# Side-chain swaps in a nanobody against an FAD-binding FR-type domain

The surface covered by the nanobody centred on a strand and its adjoining loop in an FAD-binding FR-type domain-containing protein, flanked by another loop and a helix. It offered small hydrophobic side chains among polar and charged ones. All structures and binding effects described here were predicted, and none was measured.

Target sequence: MSSVSHVSEPMTASPFHQATLARREMLTPGMVRLTFSGEGLANFRSTGIPDEYIRLFFPDPESGQLVLPTIDADGRWTFPEERHRVRYSTYTVRSFDAVNRELDIDLVVHEGGQASDWAMAAPIGEHIVINNPRGLYVPPADLRWQLLIADATGLPAVARILEQTPAGIFSDIFVELADEAHVQALPDHPGARVTWLTGSGNGITESKIGSLLANAPRAQDGGYLWVAGEKSAVRELREQAKSLPCFVDGRQKLVAYWSHSPTV

Starting nanobody: QVQLVEYGGGSVQAGGYLRLSCVASGSIFIIISMGWYRQAPGKERELVASITSSGRTKYADSVKGRFTISRDNAKNTVYLQMNSLKPEDTAVYYCAASLISNFNEIYWGQGTQVTVSS

Predicted starting complex, target first:
Amino acid sequence: MSSVSHVSEPMTASPFHQATLARREMLTPGMVRLTFSGEGLANFRSTGIPDEYIRLFFPDPESGQLVLPTIDADGRWTFPEERHRVRYSTYTVRSFDAVNRELDIDLVVHEGGQASDWAMAAPIGEHIVINNPRGLYVPPADLRWQLLIADATGLPAVARILEQTPAGIFSDIFVELADEAHVQALPDHPGARVTWLTGSGNGITESKIGSLLANAPRAQDGGYLWVAGEKSAVRELREQAKSLPCFVDGRQKLVAYWSHSPTV
Amino acid sequence: QVQLVEYGGGSVQAGGYLRLSCVASGSIFIIISMGWYRQAPGKERELVASITSSGRTKYADSVKGRFTISRDNAKNTVYLQMNSLKPEDTAVYYCAASLISNFNEIYWGQGTQVTVSS
């Protein structure tokens, strides 16, 4: 009887992989799934961490050349002199299928972004460079329940967290979406309670996620708080979490995935 | 731990048929996809057919129209119906799985011999 087969990591793994666009699928009007494949993914390795993310690197729009940073063995970036020529966007690894060697990412659809425009228009077979994944979701060993708060940018990670959450763990989940048409099915889980906050944070009705901790039910022990969303909403939640003993150090991860541009 | 066990290999004459099955068992797991690879002597192992948990299938060009992959999610079982068999289909056939618990690994069965005589 044998254990799981492993491939040993090479002594010097490349920080970059060439991925090939294999499929595009609209999940909702607000979210597109891209599937990547190809021999450039032969050495791609997931961290196993459900909120793990990669960077998609795009050509400099002015020169048309792909300009990459140097990434050392510790994962530190060194930029070329003209840092703006390194163009990239960050996305959650939604899934990786080792049998088919396919990598899925889910991208929020919006106007005016190089990544979103590429995601919607790139021809099948187009190449793109990605880096190695990193993840931040690390719940404590005594986890009994978790509070997950996200907007559309955090929704792919919420889905992966549910897929990897043991059946006995309770998950209280709040996801804010600009439009109710953007609601999507999440993985079934016996301990999950999902609340969709639709029609807010859309430029018409102010976002509601910044105040969620004031009203969320919470047990004393065994908890974990995970938050992904817009910078100012995350800041508000971080301030509220400071006064909550159930979310002391090691029991929370709050990350800004994007920020509003200043309004004129 | 997941274990994959293949059934249904054997010898047939060219033009015949065989049906392989693979049962996944073990500890708690969620399957992303299952498939069949084959390896003839002196050759590299190659993908023959795969099926995802949602039912999307792939086939090698050399078997399209002759082989059909299917699944029974309730039993964690995948099947390969092999029709119109040719001598060049002779190989060891391996069941393969990709699991959500470890994206980086392909989990392999021990293999079952298929021999097609002319």

Numbering is sequential along each chain and follows no antibody scheme. Every swap was made in the binder, and each candidate was built on and compared with the running best.

## 1. Phe103Gln + Glu105Asp

Phe103Gln + Glu105Asp seemed to help predicted binding and was carried forward. In CDR3, Phe103 had rested against target Ser46, Ser95, Phe96 and Arg160. Glutamine stayed against target Phe96 and hydrogen-bonded to its backbone and to Gln164, suggesting that an amide suited this partly polar site. Binder residue 105 remained peripheral, although neither swap was tested alone.

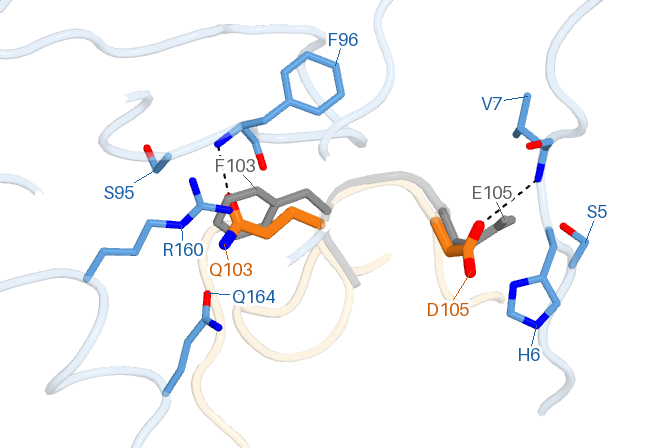
Phe103Gln + Glu105Asp near target Phe96, Arg160 and Gln164, with old side chains gray, new ones orange and target residues blue. These views use one predicted model apiece and draw its polar contacts as dashes; the discussion ignores those that don't recur across predictions.

## 2. Ser98Asn

With Ser98Asn, the candidate ranked far below the running best in predicted binding. Ser98 in CDR3 had hydrogen-bonded to the backbone of target Ala98 and leaned on Val99. The variant could not be placed reliably, perhaps because the binder depended on that hydrogen bond at this stage.

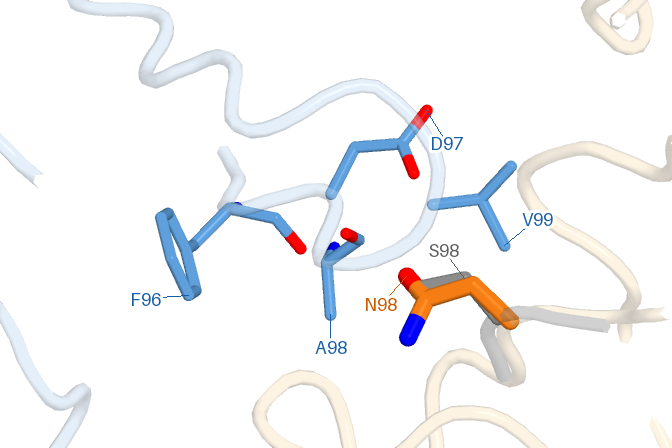
Ser98Asn beside target Phe96, Asp97, Ala98 and Val99.

## 3. Ile32Lys + Asn104Gln

Modelled binding with Ile32Lys + Asn104Gln improved, giving a new running best. In CDR1, lysine preserved isoleucine's contact with target Asp97 and added a hydrogen bond to Ser95. In CDR3, the longer amide moved its hydrogen bond from the backbone of target Ser46 to that of Thr47. Extra reach may have helped at either position. Binder Ser98 meanwhile lost its bond to target Ala98.

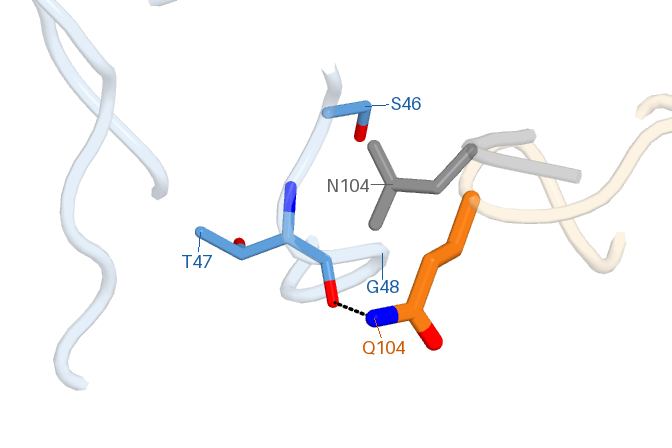
Asn104Gln near target Ser46, Thr47 and Gly48, with the old binder laid onto the new pose.

## 4. Met34Leu + Ser101Arg

Met34Leu + Ser101Arg seemed not to matter for predicted binding and was dropped. CDR1 residue 34 only grazed target Val99 in either form. In CDR3, Arg101 lay against target Gln164 and binder Gln104 reached target Gly48, without evident benefit.

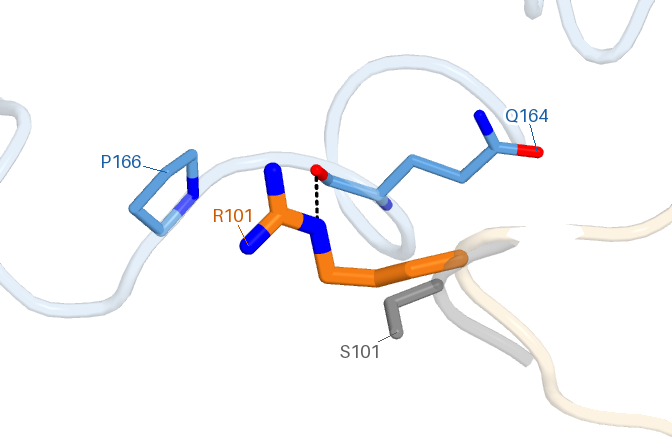
Ser101Arg near target Gln164 and Pro166.

## 5. Ser98Asn

With Ser98Asn, the candidate this time ranked alongside the running best in modelled binding and was not kept. Asparagine, like serine, contacted target Val99, and binder Gln103 gained a hydrogen bond to target Glu163. Because binder Ser98 had already lost its backbone partner, replacing it plausibly cost less than in candidate 2.

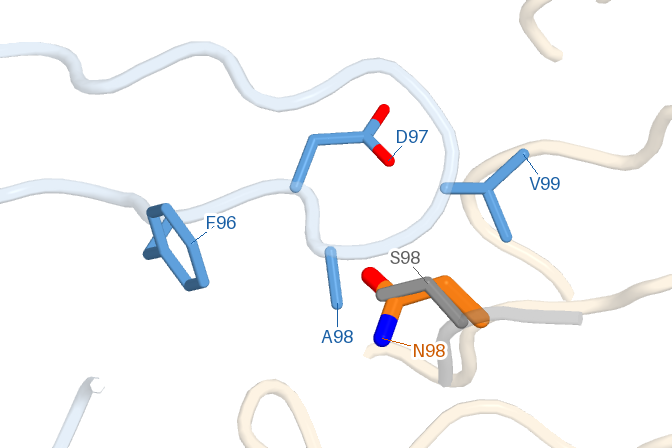
Ser98Asn with target residues Phe96 to Val99.

## 6. Arg56Glu + Lys58Leu

Predicted binding with Arg56Glu + Lys58Leu worsened sharply. Both original CDR2 residues had formed salt bridges with target Glu102, and Lys58 had also hydrogen-bonded to the backbone of target Asn100. The new glutamate paired with target Arg23 but placed negative charge beside Glu102, while leucine could replace neither of lysine's polar interactions. Leaving target Glu102 unpaired probably outweighed the new bridge.

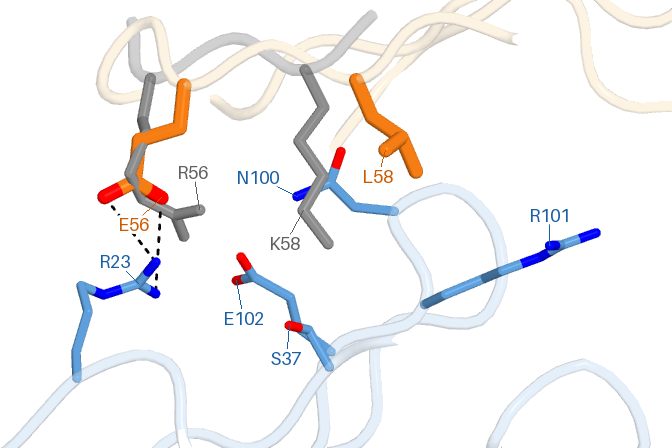
Arg56Glu + Lys58Leu near target Arg23, Asn100 and Glu102.

## 7. Lys32Asn + Gln103Phe

Lys32Asn + Gln103Phe seemed to hurt computed binding severely, and no dependable complex emerged. The swaps removed the lysine that had hydrogen-bonded to target Ser95 and the glutamine that had linked target Phe96 and Gln164. Either loss might have been responsible.

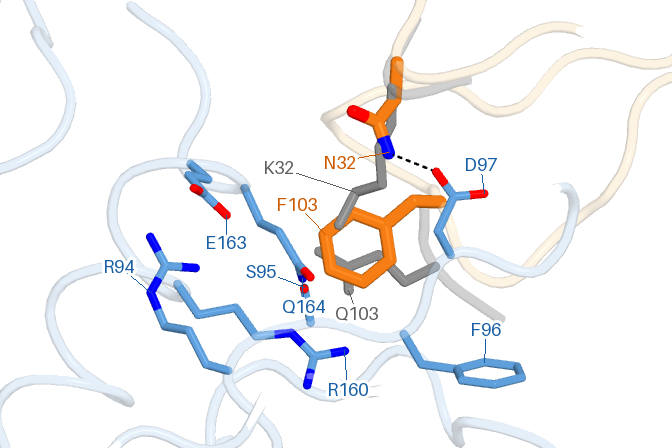
Lys32Asn + Gln103Phe near target Ser95, Phe96, Asp97 and Gln164.

## 8. Ser33Ala + Ile100Leu

With Ser33Ala + Ile100Leu, the candidate fell far below the running best in predicted binding. Alanine lacked the hydroxyl through which CDR1 Ser33 had hydrogen-bonded to target Asp97, and binder Ser98 and Ile106 lost their packing against target Val99. In CDR3, leucine retained the contact with target Glu163. The missing hydroxyl was therefore the likelier cause, though it was not isolated.

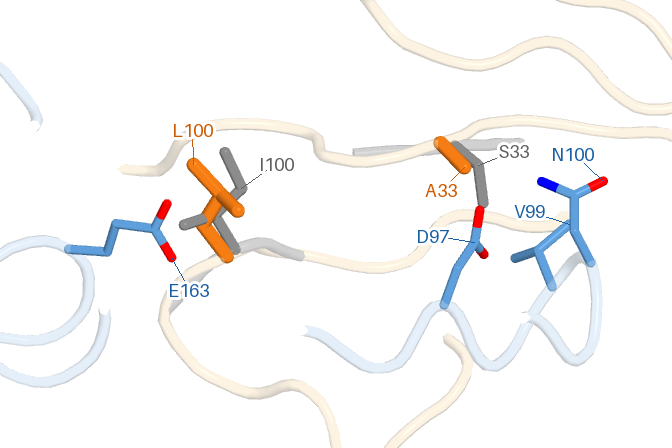
Ser33Ala + Ile100Leu near target Asp97, Val99 and Glu163.

## 9. Gly35Ile + Gln104Thr

Modelled binding with Gly35Ile + Gln104Thr worsened greatly, leaving the binder's placement uncertain. Gly35 in CDR1 had sat at the edge of target Val99, where a branched side chain may not have fitted. Threonine may also have been too short to keep glutamine's hydrogen bond to the backbone of target Thr47.

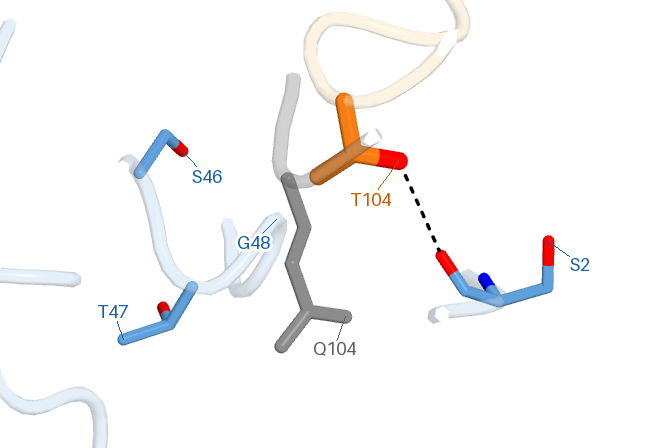
Gln104Thr near target Ser46, Thr47 and Gly48.

## 10. Gly35Trp

Gly35Trp alone seemed to hurt predicted binding badly. No reliable pose was obtained. Since glycine had made little contact with target Val99, its value probably lay in leaving space, either at the interface or within the nanobody's fold.

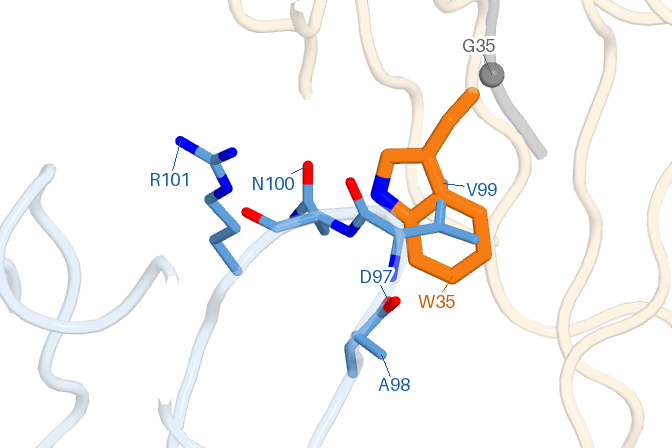
Gly35Trp laid onto the earlier design's pose, near target Asp97, Val99 and Asn100.

## 11. Ser101Arg

With Ser101Arg alone, the candidate ranked level with the running best in computed binding and was set aside. Arginine again settled against target Gln164, which serine had scarcely reached. As in candidate 4, added contact with this helix brought no apparent gain.

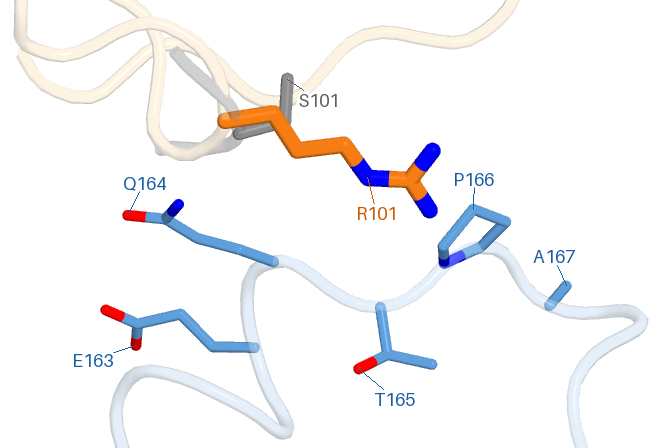
Ser101Arg beside target residues Glu163 to Ala167.

## 12. Ser50Gly

Predicted binding with Ser50Gly improved, and the swap was retained. This CDR2 position gave up its hydrogen bond and packing with target Asn100, while binder Ala96 came to rest on target Val99. Removing the side chain may have let the target loop seat more closely, outweighing the lost bond.

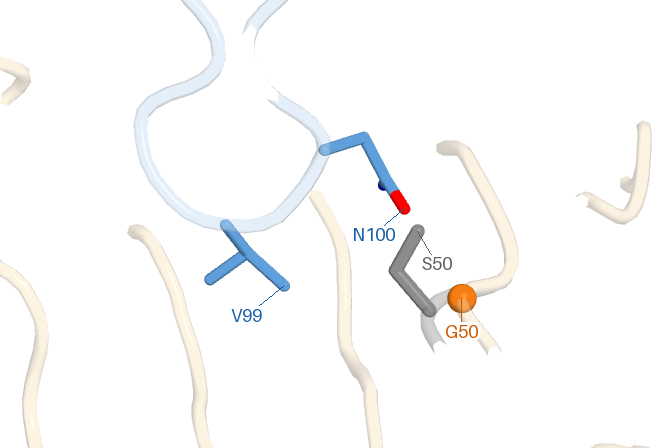
Ser50Gly beside target Val99 and Asn100.

## 13. Arg56Asn + Ser101Glu

Arg56Asn + Ser101Glu seemed to make little difference to modelled binding and was not adopted. Asparagine lost the salt bridge to target Glu102 but also removed a like charge beside target Arg23, effects that may have cancelled. Binder Glu101 hardly met target Gln164. Binder Ile106 and Trp108 gained backbone hydrogen bonds to target Ser5 and Ser3, respectively, while Ile106 left target Val99.

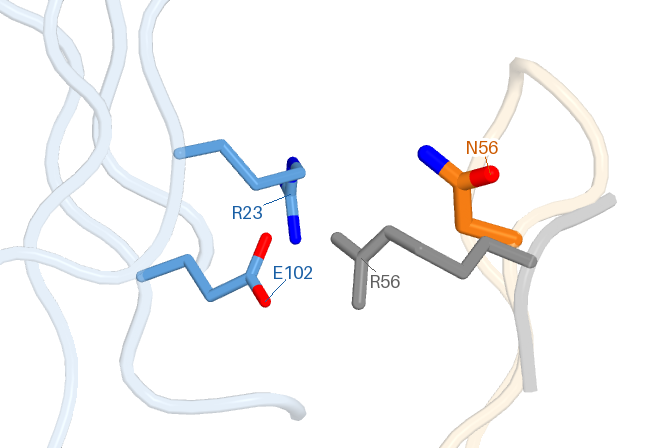
Arg56Asn near target Arg23 and Glu102.

## 14. Thr52Ser + Ser98Trp

With Thr52Ser + Ser98Trp, the candidate ranked far beneath the running best in predicted binding. Tryptophan pressed against target Phe96, Asp97 and Val99, and the pose shifted. Binder Lys32 lost its hold on target Ser95 and Asp97, and binder Lys58 its salt bridge to target Glu102. CDR2 residue 52 made little contact either way, so the bulky ring was the more plausible cause.

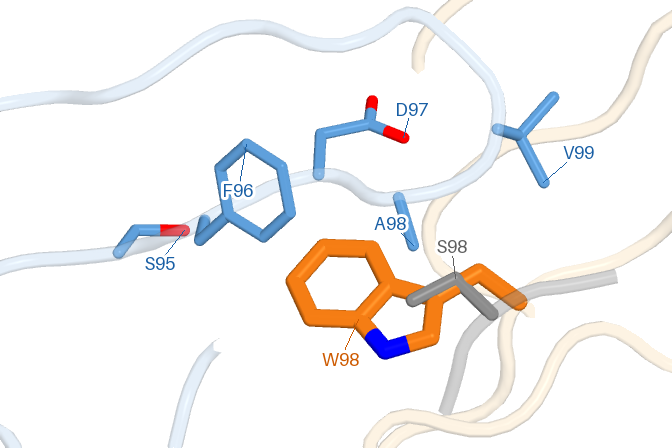
Ser98Trp beside target residues Ser95 to Val99.

## 15. Ile106Met + Tyr107Leu

Computed binding with Ile106Met + Tyr107Leu worsened. At the end of CDR3, methionine kept isoleucine's contacts with target Ala98 and Val99, whereas leucine lost tyrosine's faint contact with target Val4 and His6. Binder Ala96 also came away from target Val99, suggesting a poorer fit that either swap could have caused.

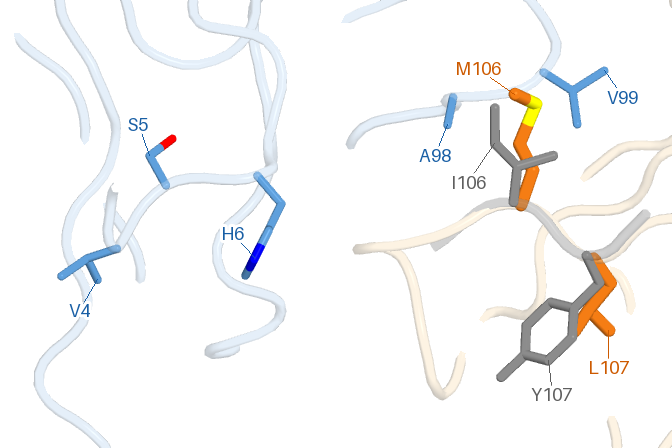
Ile106Met + Tyr107Leu near target Val4, His6, Ala98 and Val99.

## 16. Arg56Lys + Ala97Trp

Arg56Lys + Ala97Trp seemed to hurt predicted binding. Lysine conserved the charge but not the salt bridge to target Glu102, and binder Gln103 lost its hydrogen bond to target Gln164. The CDR3 tryptophan, like alanine, only brushed target Val99, so any harm from its bulk was probably indirect.

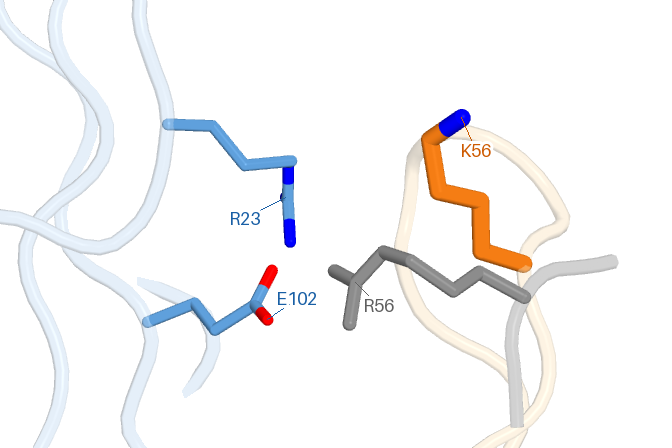
Arg56Lys near target Arg23 and Glu102.

## 17. Thr52Asp + Ser98Asn

With Thr52Asp + Ser98Asn, the candidate ranked above the running best in predicted binding and replaced it. Asparagine nestled against target Val99, which serine by then scarcely touched, and binder Lys32 gained contact with target Phe96. However, aspartate brought negative charge near target Glu102, which lost its salt bridge to binder Arg56. These mixed changes did not fully explain the gain.

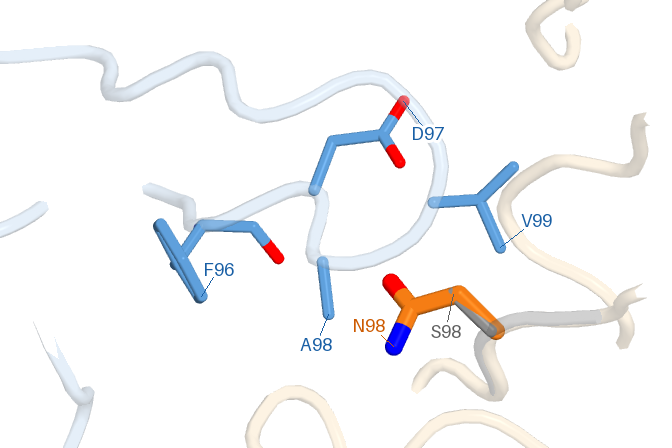
Ser98Asn near target Phe96, Asp97, Ala98 and Val99.

## What the predictions favored

Candidate 17 was the overall best, with a confidently modelled interface and far better predicted binding than the start. It carried Ile32Lys + Ser50Gly + Thr52Asp + Ser98Asn + Phe103Gln + Asn104Gln + Glu105Asp.

Final nanobody: QVQLVEYGGGSVQAGGYLRLSCVASGSIFIIKSMGWYRQAPGKERELVAGIDSSGRTKYADSVKGRFTISRDNAKNTVYLQMNSLKPEDTAVYYCAANLISNQQDIYWGQGTQVTVSS

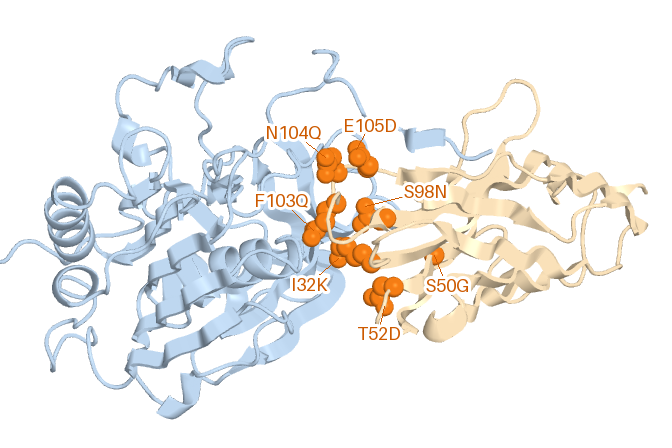
The final complex, with the target pale blue, the binder pale orange and side chains differing from the start as orange spheres.

The predictions favored a close fit around target Ala98 and Val99, supplied by binder Tyr37, Ala96, Asn98 and Ile106, with glycine at positions 35 and 50. Asparagine's value at position 98 depended on the surrounding sequence.

Around this centre, they favored polar binder side chains: Lys32 and Ser33 for target Ser95 and Asp97, Lys58 for target Glu102, Gln103 for target Phe96, Glu163 and Gln164, and Gln104 for the target loop at Ser46. Binder residues 105 to 108 also lay along the target's N-terminal strand, although no candidate isolated that contribution.

Binder positions 34 and 101 appeared tolerant, and the Arg56 salt bridge dispensable. The changes to avoid, inferred mostly from paired swaps, were bulk at positions 35 and 98, loss of the Ser33 hydroxyl, joint replacement of Lys32 and Gln103, and removal of both positive charges facing target Glu102.